Side-chain swaps in a minibinder against 2-isopropylmalate synthase

The surface this binder covers consists of a strand near the start of the target chain, a neighboring helix and the loops around them. The target is bacterial 2-isopropylmalate synthase, or possibly one domain of it, and the binder is a 63-residue miniprotein built from strands.

Target sequence: MTDRVIIFDTTLRDGEQALKASLTVKEKLQIALALERLGVDVMEVGFPVSSQGDFESVQTIAHHIKNARVAALSRAVDKDIDAAYEALKVAEAFRIHTFIASSALHVEAKLKRSFDDVVGMAVAAVKRARNYTDDVEFSCEDAGRTGIDNICRIVEAAN

Starting binder: REITLRLSLLFLDIENEVYVSRPDRDGNTAILPFDPDNEDIFHAIYTIDGERYDVVRRVPRRR

All structures and outcomes here come from a structural model, so they are plausible predictions that no measurement has confirmed. Each step makes one or two swaps in the parent, meaning the best design so far. Target residues are always labelled as such, and all others belong to the binder.

1. What does L5W do in the binder's first strand? Prediction: The design ranks worse, and the parent stays. L5 rests against target V5 and I7 while its backbone hydrogen-bonds to the backbone of target I6 and F8. With tryptophan, the model cannot place the binder reliably. The double ring is probably too large for a site where two strands pair closely.

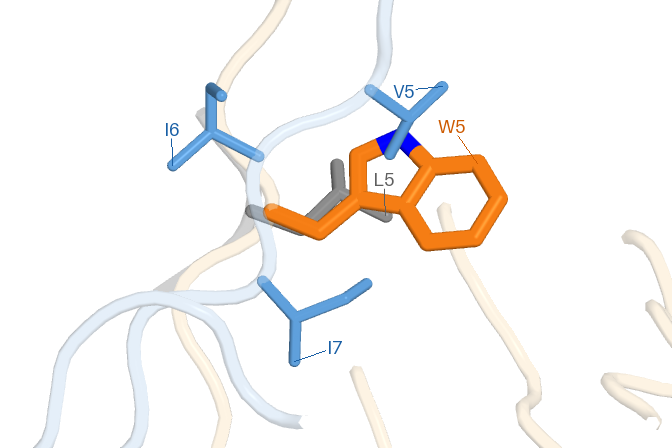
The L5W swap beside target V5, I6 and I7, with the old side chain in gray, the new one in orange and target residues in blue. Dashes in these pictures mark polar contacts in a single prediction; some don't hold up in repeat predictions, and the text doesn't count them.

2. How does L5F fare together with P60V, in the binder's tail? Prediction: Predicted affinity decreases, and neither swap is kept. In the parent, L5 sits in the paired strand and P60 leans on target N67, but the variant has no dependable binding position. An aromatic ring may crowd the strand pairing, although its effect cannot be separated from the loss of proline.

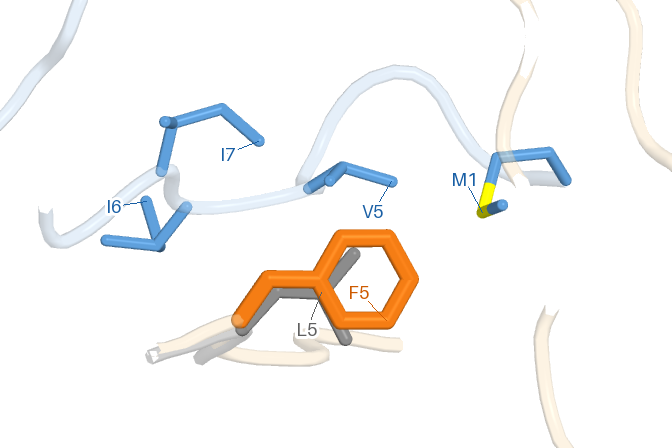
The L5F swap with target M1, V5, I6 and I7.

3. What follows from L12I, in the second strand? Prediction: Predicted binding is essentially unchanged, so the parent stands. Leucine contacts target A34, whereas isoleucine contacts target I31, one turn away on the same helix. Among other shifts, S8 gains a hydrogen bond to target D14 and L5 loses its packing with target I7. The gains and losses appear to balance.

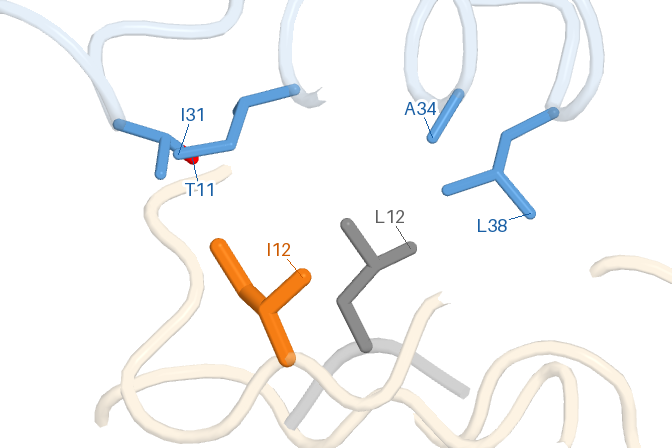
The L12I swap with target T11, I31, A34 and L38.

4. What is the effect of P33R, in the fourth strand? Prediction: The calculation favors it, and it becomes the parent. Proline has no steady contact with the target, and arginine only grazes target L38. Nearby, L32 gains packing with target L38 and F42 with target G39, while R57 and V59 lose contacts with that glycine. Proline lacks a backbone NH and fits strands poorly, so removing it may matter more than adding arginine.

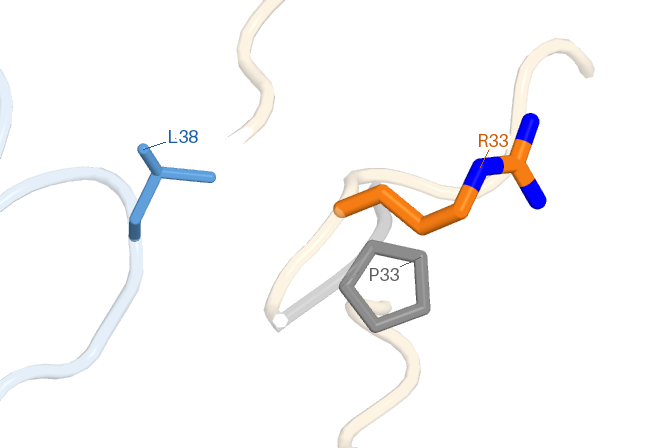
The P33R swap with target L38.

5. What happens when L5F is paired with the tail swap R61D? Prediction: The pair is far inferior by the score and is dropped. In the parent, L5 lies against target V5 and R61 has no lasting target contact. No trustworthy complex emerges for the variant. This fits the idea that a ring crowds position 5, but the charge reversal in the tail could also contribute.

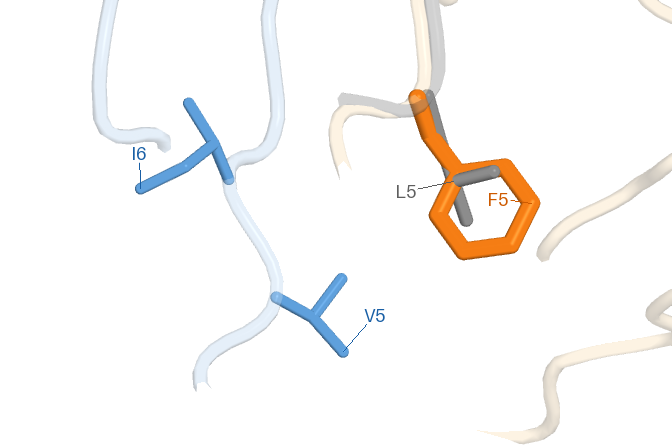
The L5F swap with target V5 and I6.

6. How does the smaller side chain of L5V compare? Prediction: Predicted affinity decreases sharply, and leucine stays. Valine preserves the backbone hydrogen bonds to target I6 and F8 but no longer packs against target V5. An added hydrogen bond between L7 and target T10 does not make up the difference. Together with the aromatic variants, this suggests a site that needs leucine's reach and has little room for more.

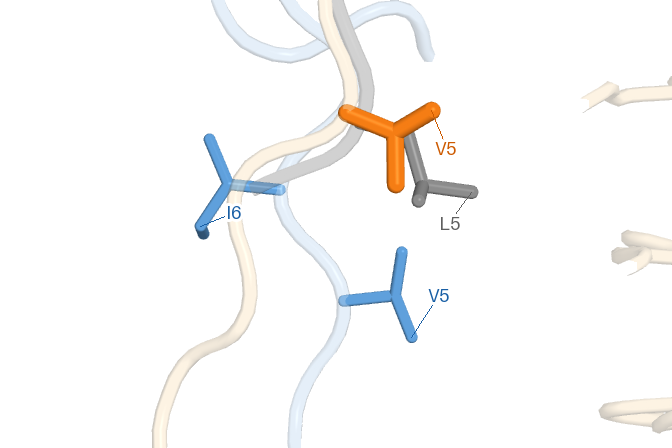
The L5V swap with target V5 and I6.

7. What comes of T4V in the first strand plus V59K in the tail? Prediction: The design ranks about level with the parent, which is retained. Valine resembles threonine in shape and touches target I6 just as it does. At position 59, a faint contact with target R37 becomes packing and a hydrogen bond to its backbone. Lysine also brings two positive charges close together, which may cancel the benefit.

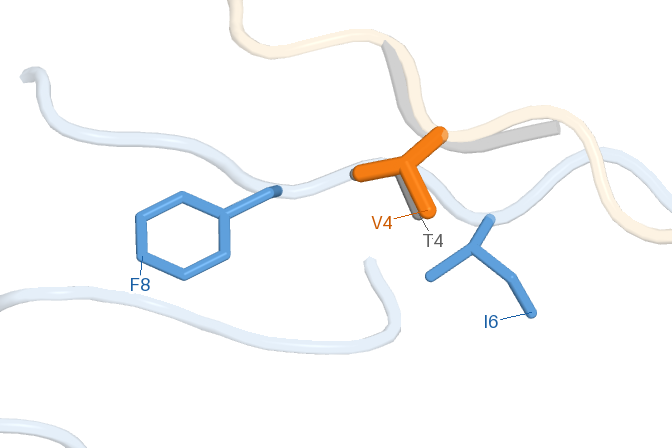
The T4V swap with target I6 and F8.

8. What does E17Q do in the third strand? Prediction: Predicted binding is reduced, and the swap is set aside. E17 both packs against target R37 and forms a salt bridge with it. Neutral glutamine merely brushes target R37 and L38, and L12 loses its contact with target A34. The likely cost is giving up these interactions with nothing in their place.

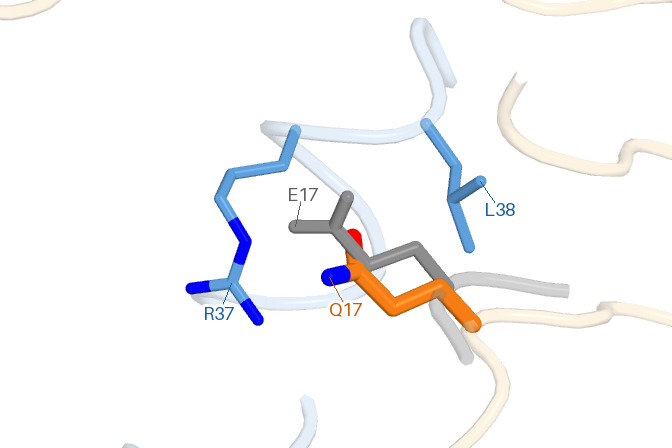
The E17Q swap with target R37 and L38.

9. And L7Y, farther along the first strand? Prediction: The calculation strongly disfavors it, so the parent stays. L7 continues the strand pairing through backbone hydrogen bonds to target F8 and T10. With tyrosine, the binder's placement becomes uncertain. A rigid ring with a polar tip may keep the backbones apart, though there are no reliable contacts to confirm this.

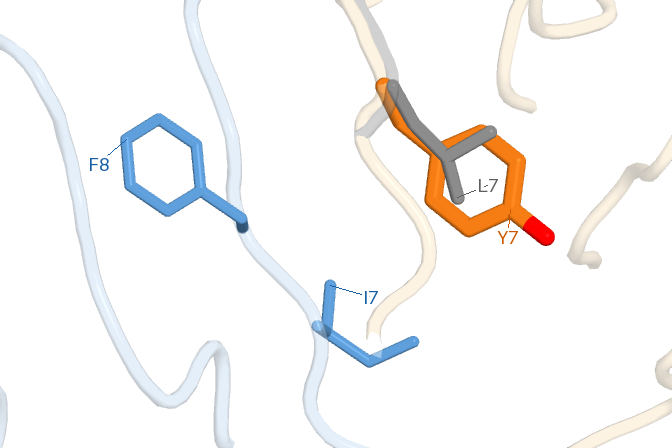
The L7Y swap with target I7 and F8.

10. How do E17L and V59D fare together? Prediction: Predicted affinity increases, and both swaps pass into the new parent. L17 gives up the salt bridge but lies against target A34, R37 and L38, a helix face where even arginine offers a nonpolar stem. D59 has no steady contact where valine had a marginal one, and R62 loses a salt bridge to target E36. Broader hydrophobic packing at position 17 is a plausible cause, but neither swap is tested alone.

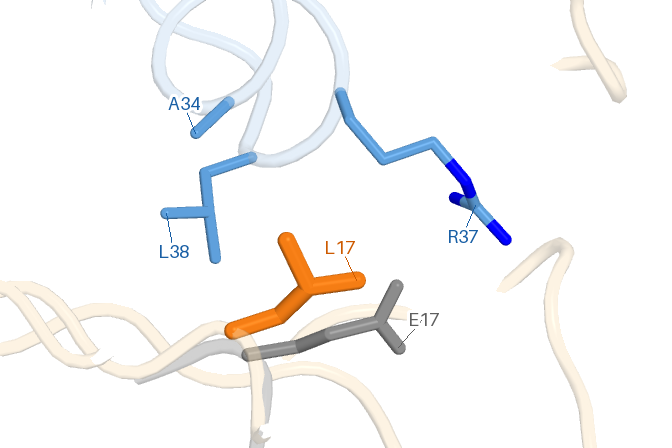
The E17L swap with target A34, R37 and L38.

11. What is the result of Y46I, in the fifth strand? Prediction: The variant ranks worse and is not carried forward. Tyrosine spans target V5 and I7, two side chains on the same face of the target strand. Isoleucine reaches only target V5. Hydrophobic character alone seems insufficient here without the length and breadth of the ring.

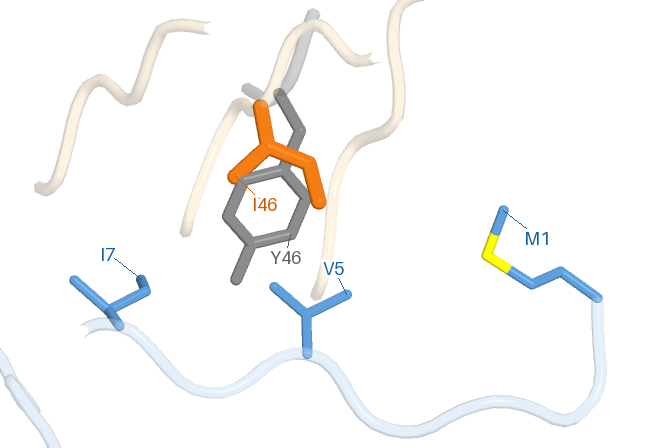
The Y46I swap with target M1, V5 and I7.

12. What about Y19M, in the third strand? Prediction: Predicted binding is greatly reduced, and tyrosine remains. Y19 hydrogen-bonds to target D9 and packs against target D9 and L35. Methionine only skims these residues and target L38 and V40. Elsewhere, L5 and L7 replace L32 against target I7, and I48 meets target M1. Tyrosine probably suits this mixed site by offering a hydroxyl to the acid and a ring to the nonpolar surface.

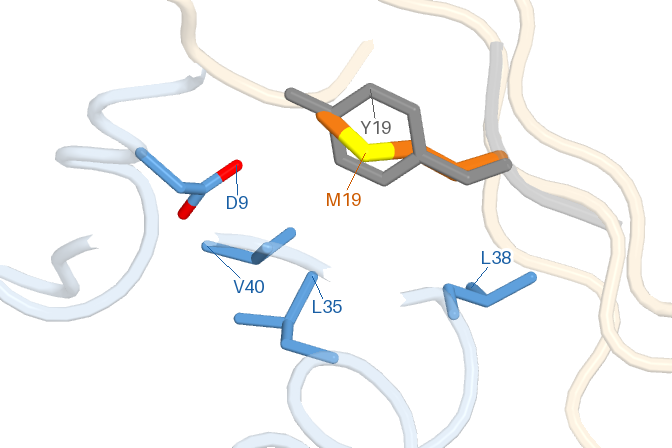
The Y19M swap with target D9, L35, L38 and V40.

13. What follows from F34A, in the fourth strand? Prediction: The design is superior by the score and becomes the parent. Both phenylalanine and alanine make only glancing contact with target R37 and L38, and nothing changes elsewhere in the interface. The contacts do not explain this gain.

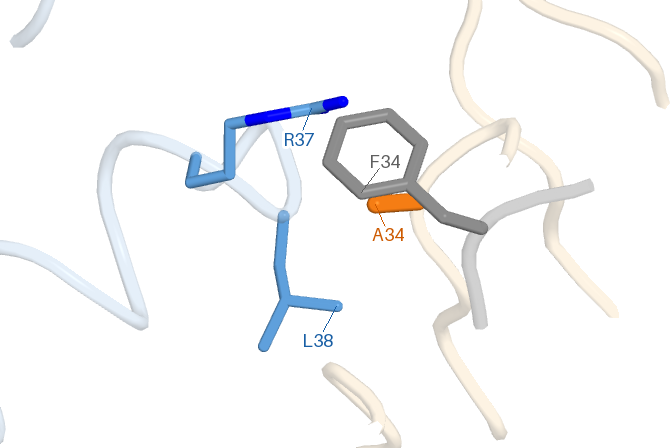
The F34A swap with target R37 and L38.

14. What do L32R and I48T do in the fourth and fifth strands? Prediction: Predicted affinity decreases steeply, and both are discarded. In the parent, L32 sits against target I7 and L38, and I48 against target M1. The model finds no convincing arrangement for the variant. Placing a charge between nonpolar side chains is probably costly, though the smaller, more polar threonine may share the blame.

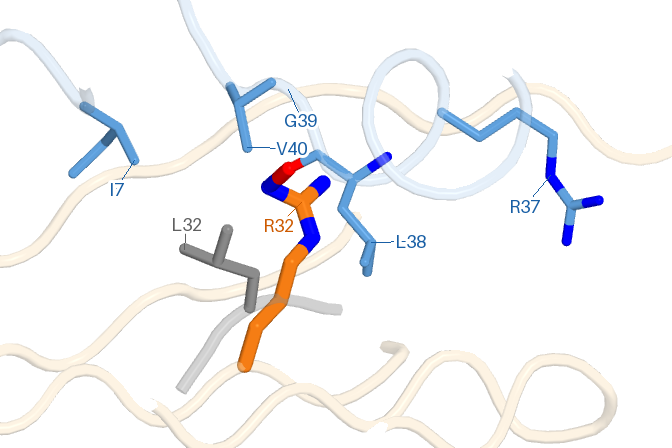
The L32R swap with target I7, R37, L38, G39 and V40.

15. How does F42V fare in the fifth strand? Prediction: The calculation has no clear preference, so phenylalanine stays. Its ring covers target R37, L38 and G39 at the end of the helix, whereas valine retains only target L38. R57 gains a hydrogen bond to the backbone of target V5, which may offset the smaller footprint.

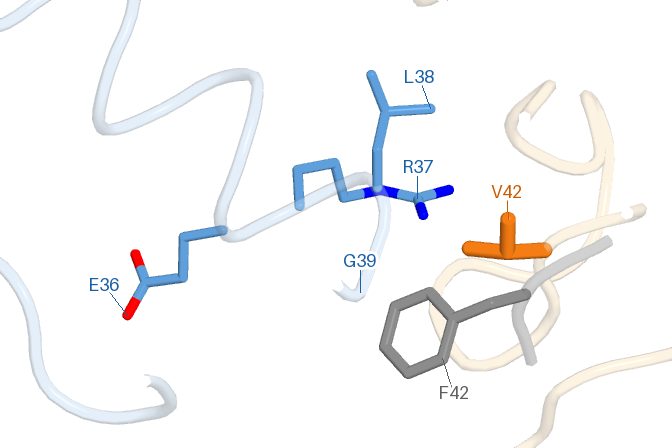
The F42V swap with target E36, R37, L38 and G39.

16. What is the effect of L9A, in the loop after the first strand? Prediction: Predicted binding is about the same, and the parent is kept. Like leucine, alanine packs against target T11 and makes a backbone hydrogen bond to it. Several packing contacts shift elsewhere, with both gains and losses. The outer part of the leucine side chain appears to add little.

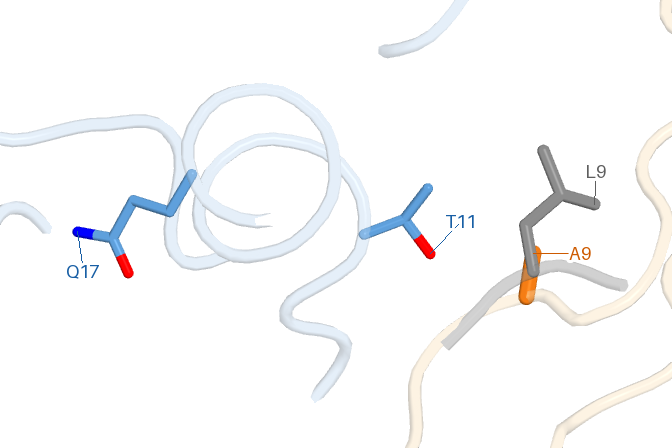
The L9A swap with target T11 and Q17.

17. What happens with V18M, in the third strand? Prediction: The variant roughly ties with the parent and is not adopted. Either side chain scarcely reaches target L38, and R62 loses its packing with target N67. Strand side chains alternate in direction, so position 18 probably faces away from the surface that L17 and Y19 engage.

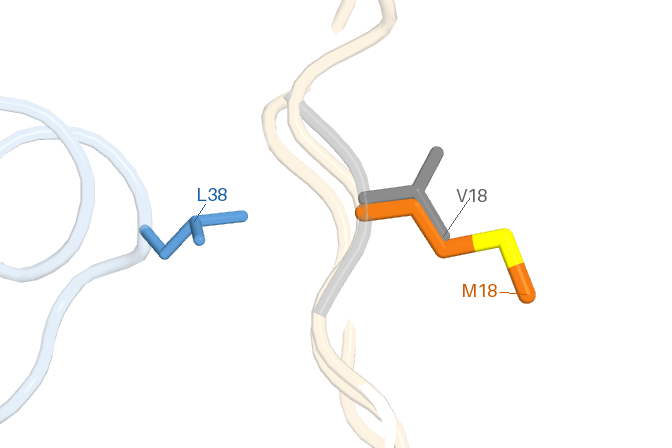
The V18M swap with target L38.

18. What does V55E do in the sixth strand? Prediction: The design ranks far worse, and valine stays. V55 lightly touches target M1, while glutamate has no steady target contact. F42 loses packing with target G39 and R62 with target N67, as I14 and E39 gain contacts with the target helix. These shifts do not clearly explain so large a drop. Glutamate favors strands less than valine does and may unsettle the binder's own sheet.

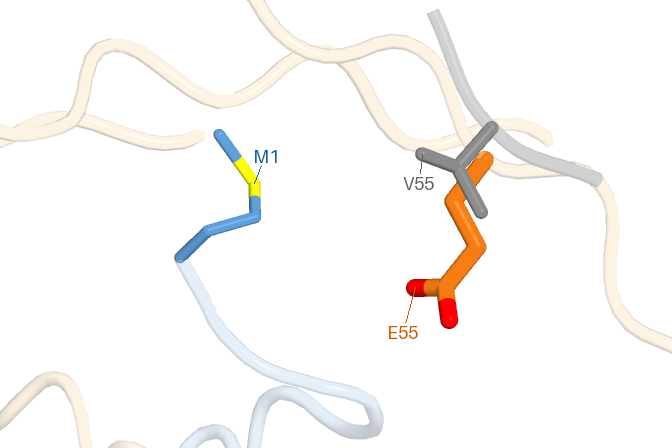
The V55E swap with target M1.

The best design overall is the one from step 13. It carries E17L, P33R, F34A and V59D, ranks far better than the start and has a confidently predicted interface.

Final binder: REITLRLSLLFLDIENLVYVSRPDRDGNTAILRADPDNEDIFHAIYTIDGERYDVVRRDPRRR

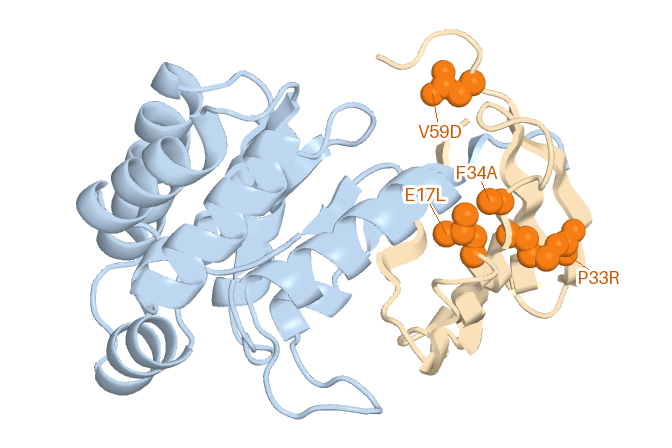
The whole final complex, with the target in pale blue, the binder in pale orange and the side chains that differ from the start as orange spheres.

For this target, the predictions favor a binder whose first strand pairs with the target backbone from R4 to T10, using binder positions 1, 3, 5 and 7. Salt bridges from E2 to target R4 and from R6 to target E137 flank that pairing. Leucine is the preferred side chain among those tried at positions 5 and 7. Tyrosine is favored at 19, where it bonds to target D9, and at 46, where it covers target V5 and I7.

Against the target helix, the favored design places leucines at 12, 17 and 32, with arginine instead of proline at 33 and alanine at 34. Positions 9, 12, 18 and 42 tolerate the nonpolar alternatives tried. The predictions argue against aromatic rings at 5 or 7, valine at 5, glutamine at 17, replacing the tyrosines at 19 or 46 with the aliphatic side chains tried, and glutamate at 55. They also disfavor making positions 32 and 48 polar together.